# Reshaping a nanobody against SarZ

We begin with a nanobody resting against the strands and nearby helices of SarZ, a bacterial helix-turn-helix transcriptional regulator.

Target sequence: MKILIGLHRNVNTLDKKTAKIAAEYNLTFSQFMVLEALYSKGDMTVGEVRERILSSVGTIPLIVNNLVKMNYVERLSDEKDRRVCILHLTKDGYDVISKIAPKNEAMIVESMAVLDDEEKEEFVYLLKKIGGKLDEKKSENEGKRLQGNRRSGRKFGKGLGQSDNKRV

Starting nanobody: QVQLQESGGGLVQPGGSLRLSCAASGSDIRGANVGWYRQAPGKQREPVAISLSDGRRAYAEPVKGRFTISRDNAQNKVYLQMNSLKPEDTAVYYCWLHRGYGGEESWGQGTQVTVSS

In silico complex, binder last:
């Protein structure tokens, strides 16, 4: 219970800060999330954007329609399937997100500065353990921090395959 | 730093064809999204065709079926075959490259395409 409340509280705090930055550029939080996904990952279908963004943003097609009206996103027709659209940042879309994304990253870095490097590494490790992502990376180096947790890690296998991405 | 150089623009009659070429230097295009934009006088620069790093290709609706993007990774080049050209295709065409994940966009200098009878 405390862990879940803590996660929600911290995500909500970060999202409010992100939303404030996005609002300076007349973007909603959800619009920022779509632009950022395209900026960091490159062109994607609506389905791929949905997979990358946490489900809480709601109606991705509606957000995309608004971004198209703002001339920040354009739909391109997939060569092989004309019913599939590839979402592409326009020049104006790239220009705006390239200003916002560094500001948001700096805000996240500053927000996390209360943790030292060792605490950050352990926090990332624990998040991956909960999400079922430990087997790919941490087997080599996290032994020191995990002496107390060694036995419980495999119980989180059900979380494997979740889009645990960089979204904290 | 990636440098992009377009060539193959020119004057052509409606219904004609042109093949644009973009030579990249300073980086391998194999891992990048590459493509073509165009800008007509008084209009915003707009995407025309992209070749994604994973092999998918996508086109703006006005050019679909008439334009074909391709790449030659061995020569580090990107091509745009433009068929059935129309006066509304008249624009400066720019080569574009983007690697994603914090990579910056790179642009060529542009090549003029004029479709006029």
């Amino acid at each position: 219970m405390k862990i879940l409340i803590g996660l929600h509280r911290n995500v909500n705090t970060l999202d409010k800060k992100t939303a404030k930055i996005a609002a300076e550029y007349n973007l909603t939080f959800s619009q920022f999330m779509v632009l950022e996904a395209l900026y960091s990952k490159g062109d994607m279908t609506v389905g791929e954007v949905r997979e990358r963004i946490l489900s809480s943003v709601g109606t991705i097609p509606l957000i995309v329609n608004n971004l198209v009206k703002m001339n920040y996103v354009e739909r391109l027709s997939d060569e092989k399937d004309r019913r599939v659209c590839i979402l592409h940042l326009t020049k104006d879309g790239y220009d705006v997100i390239s200003k916002i994304a560094p500001k948001n990253e700096a805000m996240i870095v500053e927000s996390m500065a209360v943790l030292d490097d060792e605490e950050k590494e352990e926090f990332v490790y624990l998040l991956k353990k909960i999400g079922g992502k430990l087997d790919e990376k941490k087997s080599e180096n996290e032994g020191k921090r995990l002496q107390g947790n060694r036995r419980s890690g495999r119980k989180f296998g059900k979380g494997l395959g979740q889009s645990d991405n960089k979204r904290v | 730093q990636v440098q992009l150089q377009e060539s193959g623009g020119g004057l052509v009659q409606p219904g004609g064809s042109l093949r644009l070429s973009c030579a990249a230097s300073g980086s391998d295009i194999r891992g990048a999204n590459v493509g073509w934009y165009r800008q007509a006088p008084g209009k915003q620069r707009e995407p025309v065709a992209i070749s994604l790093s994973d092999g998918r290709r996508a086109y703006a609706e006005p050019v679909k079926g008439r334009f074909t993007i391709s790449r030659d990774n061995a020569q580090n080049k990107v091509y745009l075959q433009m068929n059935s050209l129309k006066p509304e295709d008249t624009a400066v065409y720019y080569c574009w490259l983007h690697r994603g994940y914090g990579g910056e966009e790179s642009w060529g200098q542009g090549t003029q395409v004029t479709v006029s009878s």

Nothing here is measured in a lab: structures and outcomes alike are computed. Numbering runs sequentially along each chain, following no antibody scheme, and residues are the nanobody's unless assigned to the target.

Framework Tyr37 and Pro47 join CDR3's Trp96 around target His88. CDR2 makes backbone hydrogen bonds with target Ser77 and Glu79, and salt bridges with target Glu48 and Glu79. CDR3 also reaches target Ser40 and Tyr94. We compare each mutant with the best design so far, the parent sequence.

## Leucine 52 to phenylalanine, glycine 100 to histidine

Leu52 in CDR2 rests on target Asp43, while Gly100 in CDR3 grazes target Tyr39 and Ser40. Judged against the parent sequence, this mutant's predicted hold is far looser. It has no reliable pose, so contacts cannot tell us why. We keep neither replacement.

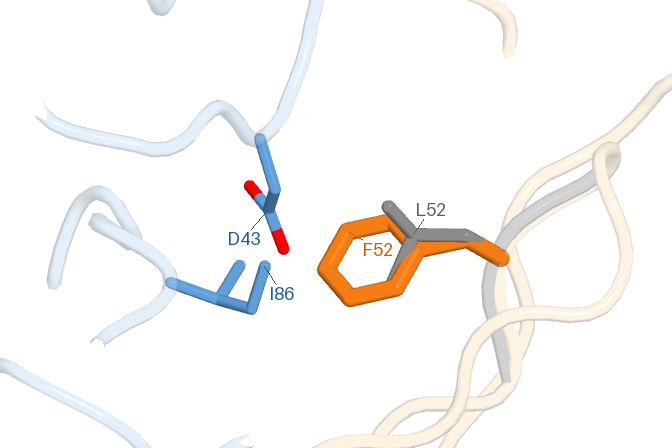
Leucine 52 to phenylalanine, overlaid on the earlier pose, with the old side chain gray, the new orange, and target Asp43 and Ile86 blue. In every panel, a dashed line is a polar contact in that particular model; only those that persist from model to model count as bonds in the text.

## Histidine 98 to tryptophan, tyrosine 101 to arginine

In CDR3, His98 touches target Tyr94, and Tyr101 shares a backbone hydrogen bond with target Ser40. Our calculations indicate that the pair favors complex formation. The pose shifts: Trp98 spans target His88, Thr90, Lys91 and Tyr94, and Arg101 joins it on that tyrosine. Broader packing may help, though neither replacement earns the credit alone. Both enter the parent sequence.

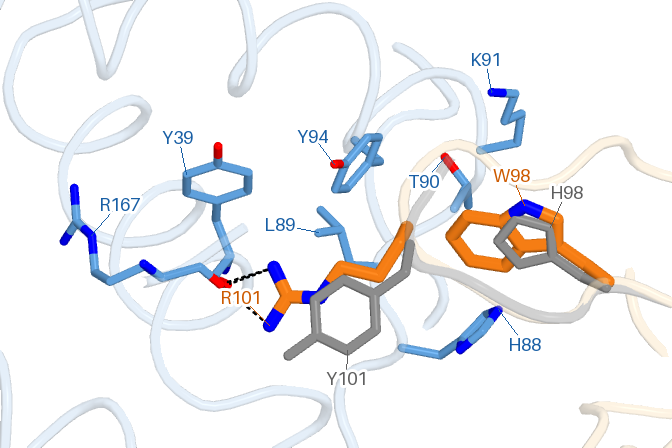
Histidine 98 to tryptophan and tyrosine 101 to arginine near target His88 and Tyr94, with the old binder overlaid on the new pose.

## Tryptophan 98 to arginine

Now we exchange that tryptophan, lying across target His88 and Tyr94, for a flexible, charged chain. As a result, predicted affinity is gained. Arg98 contacts target Leu89 and Tyr94 and hydrogen-bonds to the leucine's backbone. The pose shifts again, restoring bonds from Tyr37 to target His88 and from Gln44 to target Asn71. Arginine probably suits this spot because it can both pack and reach a backbone oxygen. We carry it forward.

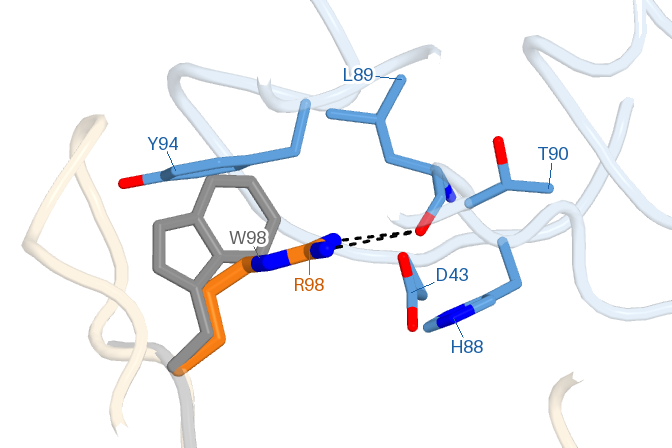
Tryptophan 98 to arginine near target Leu89 and Tyr94, with the old binder overlaid on the new pose.

## Arginine 30 to serine, arginine 98 to tryptophan

Arg30 in CDR1 has no lasting target partner, while Arg98 bonds to target Leu89. Against the parent sequence, these replacements confer greatly diminished predicted binding. Ser30 stays unengaged, and Trp98 meets target Gly42 and Tyr94 without the backbone bond. That loss is the likelier cause, and we drop both.

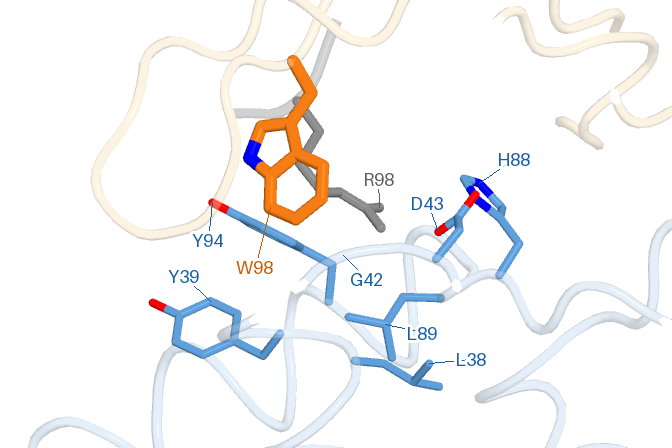
Arginine 98 to tryptophan near target Gly42, Leu89 and Tyr94.

## Aspartate 28 to serine, arginine 98 to tryptophan

Two changes are made: at Asp28, an unengaged CDR1 residue, and at Arg98, the partner of target Leu89. The computed outcome is a steep decline. Ser28 finds no partner, and in a shifted pose Trp98 lies against target Tyr39, Gly42 and Tyr94. Again we suspect the missing backbone bond, and the parent sequence stands.

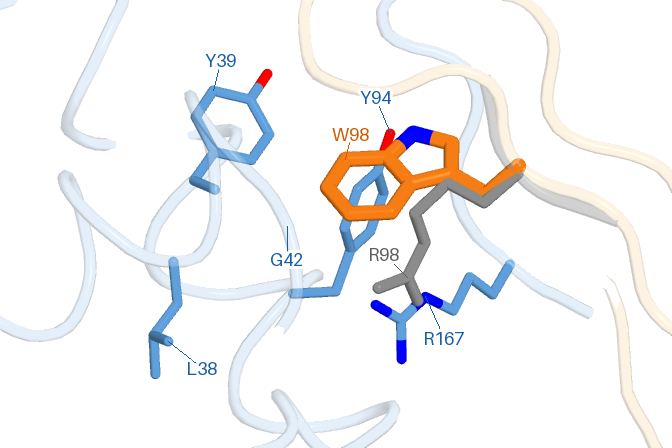
Arginine 98 to tryptophan near target Tyr39, Gly42 and Tyr94, with the old binder overlaid on the new pose.

## Glycine 100 to histidine

Gly100 now makes no consistent contact. According to the prediction, this mutant binds much like the parent sequence. His100 reaches target Lys41 and Gly42, apparently to little benefit, so glycine stays.

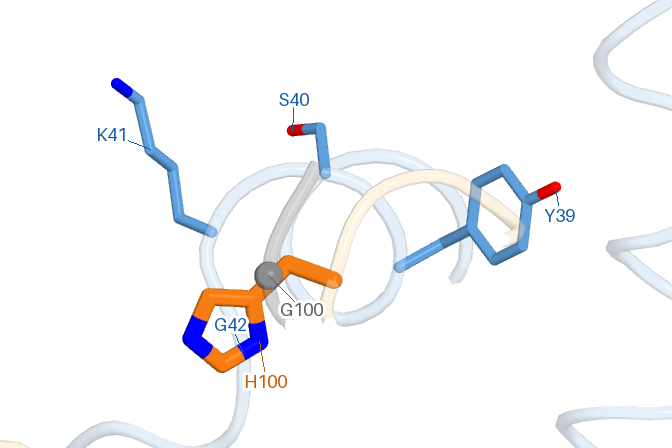
Glycine 100 to histidine beside target Lys41 and Gly42.

## Tyrosine 59 to leucine, glycine 102 to proline

Tyr59 in CDR2 hydrogen-bonds to target Ser77 and Glu79, and Gly102's backbone bonds to target Tyr39. Judged against the parent sequence, the modelled hold is looser. Leu59 keeps its backbone bond but loses the bond to target Glu79. Pro102, lacking an amide hydrogen, simply leans on target Tyr39 and Tyr94. Losing the aromatic ring or stiffening CDR3 could be responsible, and we keep neither replacement.

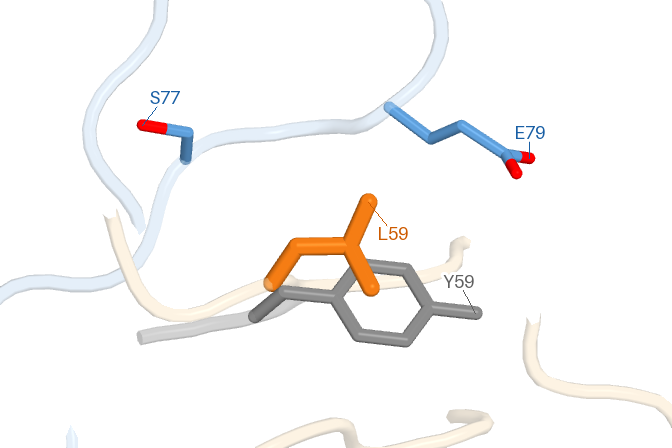
Tyrosine 59 to leucine beside target Ser77 and Glu79.

## Arginine 57 to glutamine, glutamate 105 to alanine

Arg57 in CDR2 forms a salt bridge with target Glu79. Glu105 in CDR3 touches target Tyr94, near the like charge of target Asp95. Our calculations indicate that the pair disfavors complex formation. Gln57 retains the backbone bond without the bridge, and Ala105 only brushes target Tyr94. Either loss might outweigh the relief from repulsion, so both replacements are dropped.

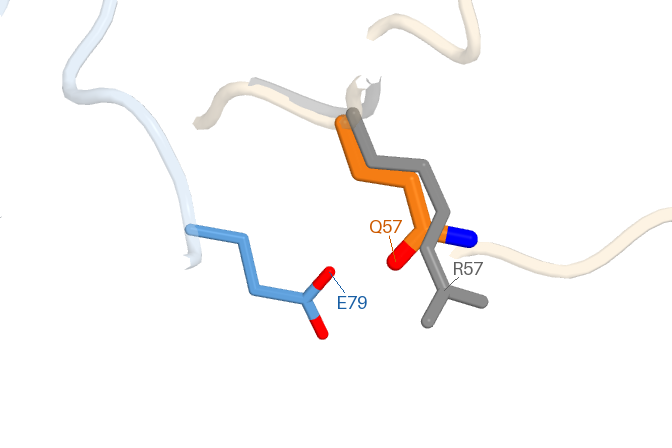
Arginine 57 to glutamine beside target Glu79.

## Arginine 99 to phenylalanine

Arg99 in CDR3 has no regular target partner. With this replacement, predicted affinity is essentially neither gained nor lost. Phe99 is equally unengaged, which probably explains the result. We retain arginine.

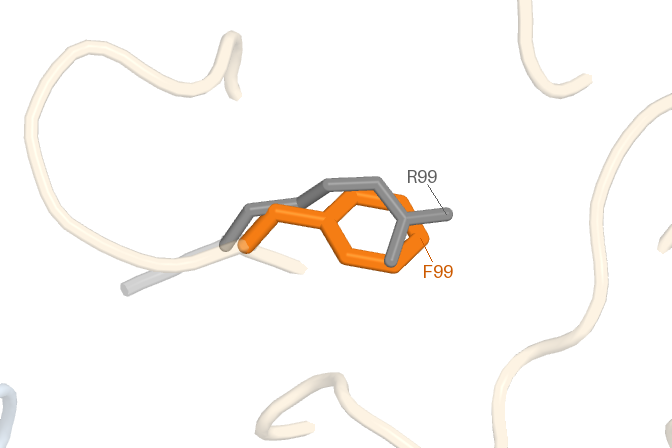
Arginine 99 to phenylalanine, with no target residue close enough to draw.

## Leucine 52 to serine

In the parent sequence, Leu52 sits against target Ile86. Serine confers no real change in predicted binding. Ser52 just skims target Asp43, while Tyr37 gains a bond to the backbone of target Leu89. The leucine's packing seems dispensable or compensated, but without a gain we leave it in place.

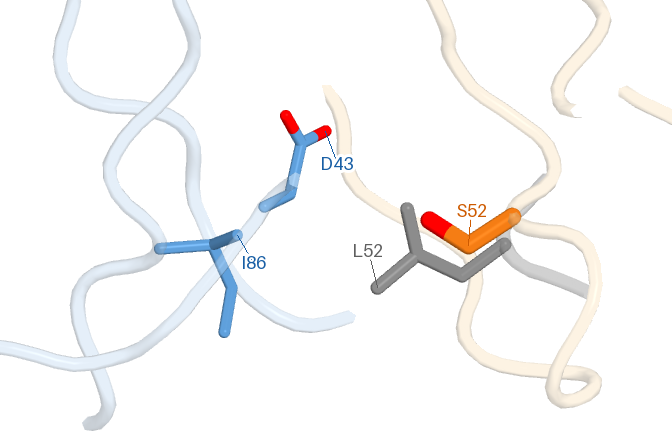
Leucine 52 to serine near target Asp43 and Ile86.

## Alanine 58 to glutamine

We lengthen Ala58, a CDR2 residue nestled against target Leu76 and Ile86. The computed outcome for binding is a large decline. The pose shifts, and Gln58 leaves both partners, merely grazing target Asp43. This hydrophobic strand surface probably fits a methyl group better than a long polar chain. Alanine stays.

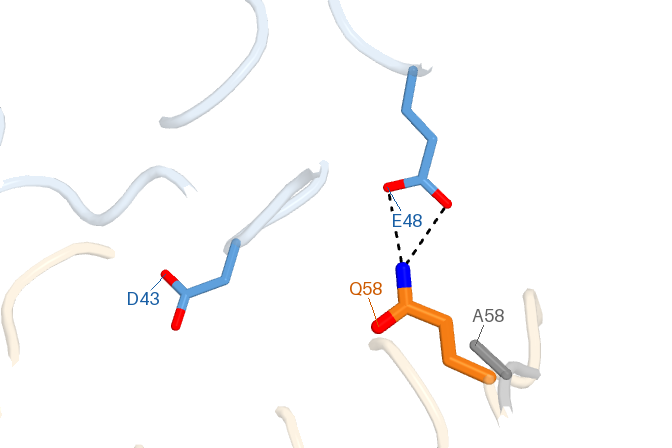
Alanine 58 to glutamine near target Asp43 and Glu48, with the old binder overlaid on the new pose.

## Arginine 56 to glutamine

Arg56 in CDR2 pairs its charge with target Glu48 and lies along target Ile86. According to the prediction, this mutant binds far worse than the parent sequence. Gln56 hydrogen-bonds to target Asp78 instead, apparently a poor substitute for the salt bridge and packing. We keep arginine.

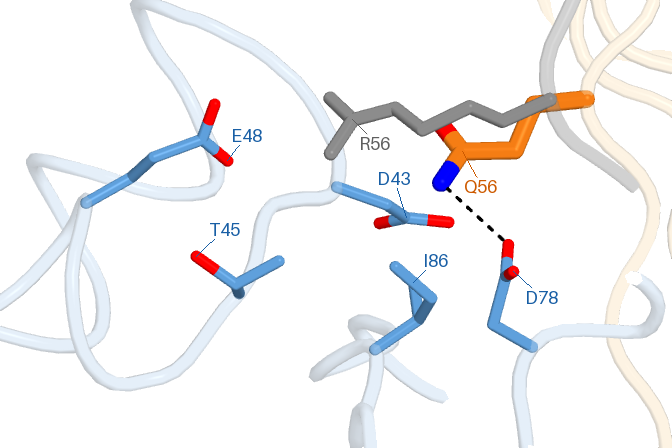
Arginine 56 to glutamine among target Glu48, Asp78 and Ile86.

## Arginine 99 to phenylalanine, glycine 100 to histidine

Here we combine replacements at two CDR3 positions lacking stable contacts. Judged against the parent sequence, the expected hold is hardly firmer or looser. Phe99 remains free and His100 touches target Lys41, suggesting that both are peripheral. Neither is adopted.

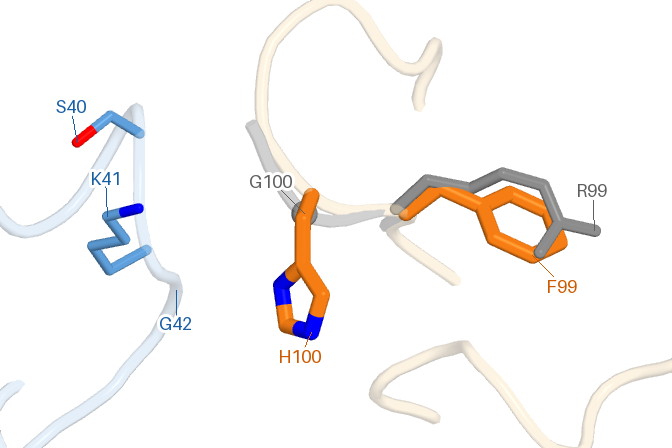
Arginine 99 to phenylalanine and glycine 100 to histidine, with target Ser40, Lys41 and Gly42.

## Glutamate 104 to glycine

Glu104 in CDR3 only brushes target Tyr94. Our calculations indicate that removing its side chain is roughly neutral toward complex formation. Gly104 gains a backbone bond to that tyrosine as Gly103 loses its own, plausibly an even trade. The parent sequence stands.

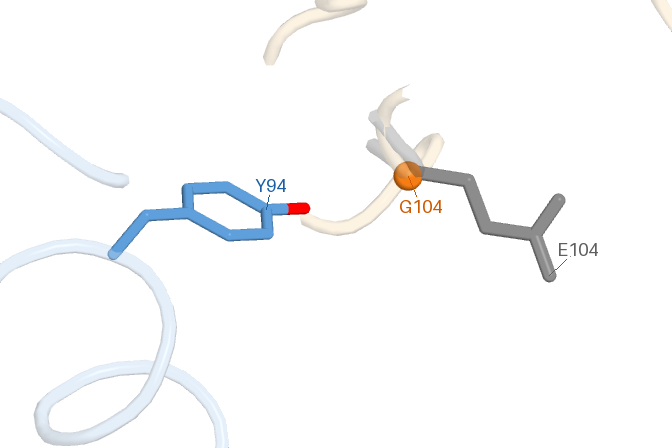
Glutamate 104 to glycine beside target Tyr94.

## Glycine 102 to serine

Gly102 bonds through its backbone to target Tyr39. With serine, computed affinity is neither appreciably gained nor lost. Ser102 has no persistent contact, so that bond seems to matter little. We stay with glycine.

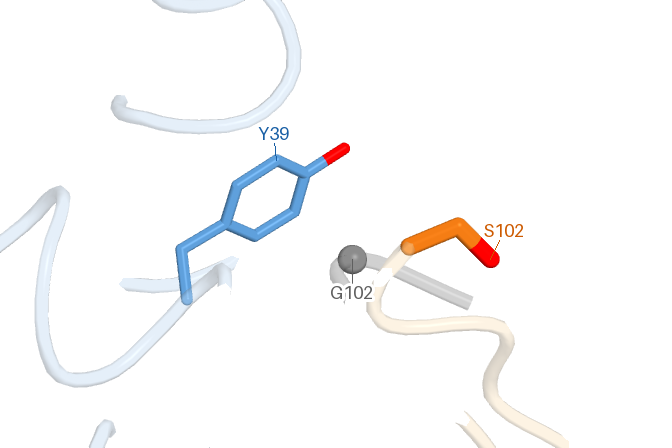
Glycine 102 to serine near target Tyr39.

## Tyrosine 59 to phenylalanine

This replacement removes the hydroxyl from Tyr59, which bonds to target Glu79. It confers about the same predicted binding as the parent sequence. Phe59 loses that bond but keeps its packing and its backbone bond to target Ser77. The earlier leucine and proline mutant therefore probably suffers from something besides the missing hydroxyl. Tyrosine stays.

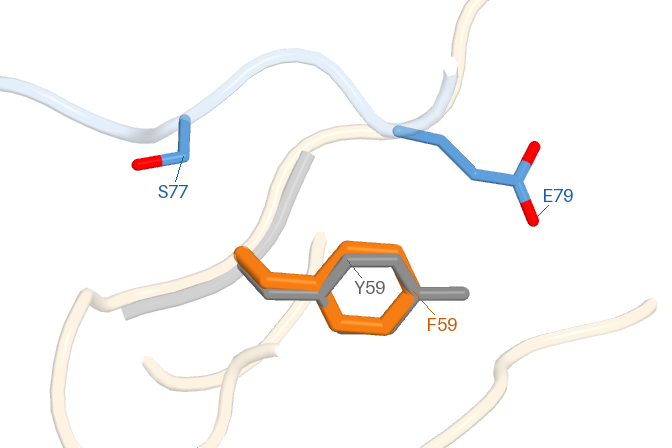
Tyrosine 59 to phenylalanine beside target Ser77 and Glu79.

## Aspartate 28 to serine

Now Asp28, which has no target partner, changes alone. The predicted outcome is essentially no change. Ser28 is also unengaged, and we do not adopt it. This points to Trp98 as the cause of the decline when the two come together.

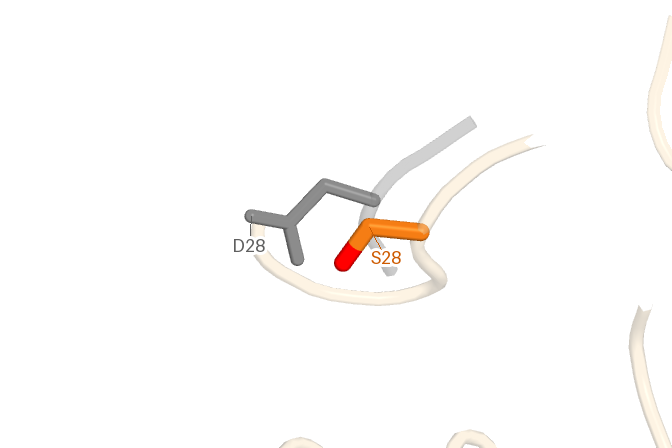
Aspartate 28 to serine, with no target residue close enough to draw.

## Arginine 98 to glycine

We remove the side chain that reaches target Leu89 and Tyr94. According to the prediction, this mutant binds far worse than the parent sequence. Gly98 holds neither partner, supporting the idea that arginine anchors CDR3. We keep Arg98.

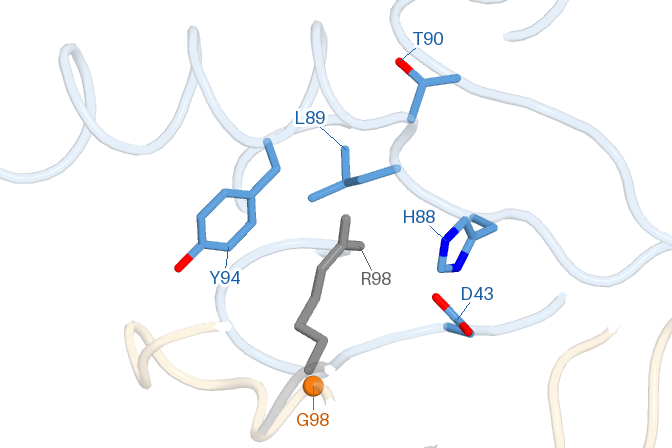
Arginine 98 to glycine near target Leu89 and Tyr94.

## What SarZ asks of a binder

The best design carries histidine 98 to arginine and tyrosine 101 to arginine. It is predicted to bind far better than the start, with a confidently modelled interface.

Final nanobody: QVQLQESGGGLVQPGGSLRLSCAASGSDIRGANVGWYRQAPGKQREPVAISLSDGRRAYAEPVKGRFTISRDNAQNKVYLQMNSLKPEDTAVYYCWLRRGRGGEESWGQGTQVTVSS

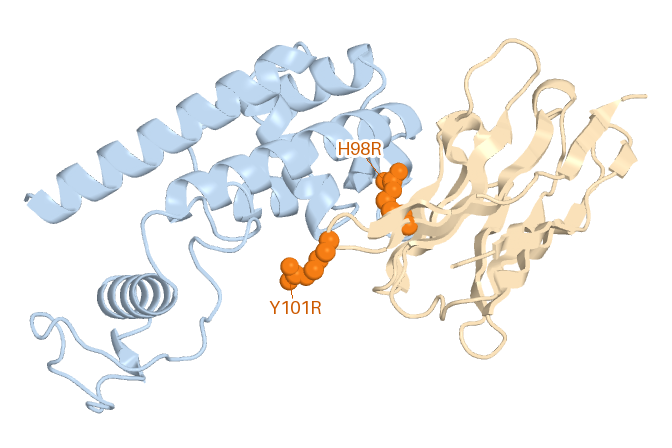
The final complex, with the target pale blue, the nanobody pale orange, and the changed side chains, Arg98 and Arg101, as orange spheres.

The predictions favor arginine at 98, reaching the backbone of target Leu89; arginine at 56, pairing with target Glu48; and small, nonpolar alanine at 58, against target Leu76 and Ile86. Arg57, opposite target Glu79, and Arg101 also seem worth keeping, though neither is tested alone. An aromatic ring at 59 serves with or without its hydroxyl. Tyr37, Pro47 and Trp96 surround target His88, but their alternatives remain unexplored.

The single replacements at 28, 52, 99, 100, 102 and 104 make little computed difference. What the predictions most clearly disfavor is glutamine at 56 or 58, and trading Arg98 for tryptophan or glycine.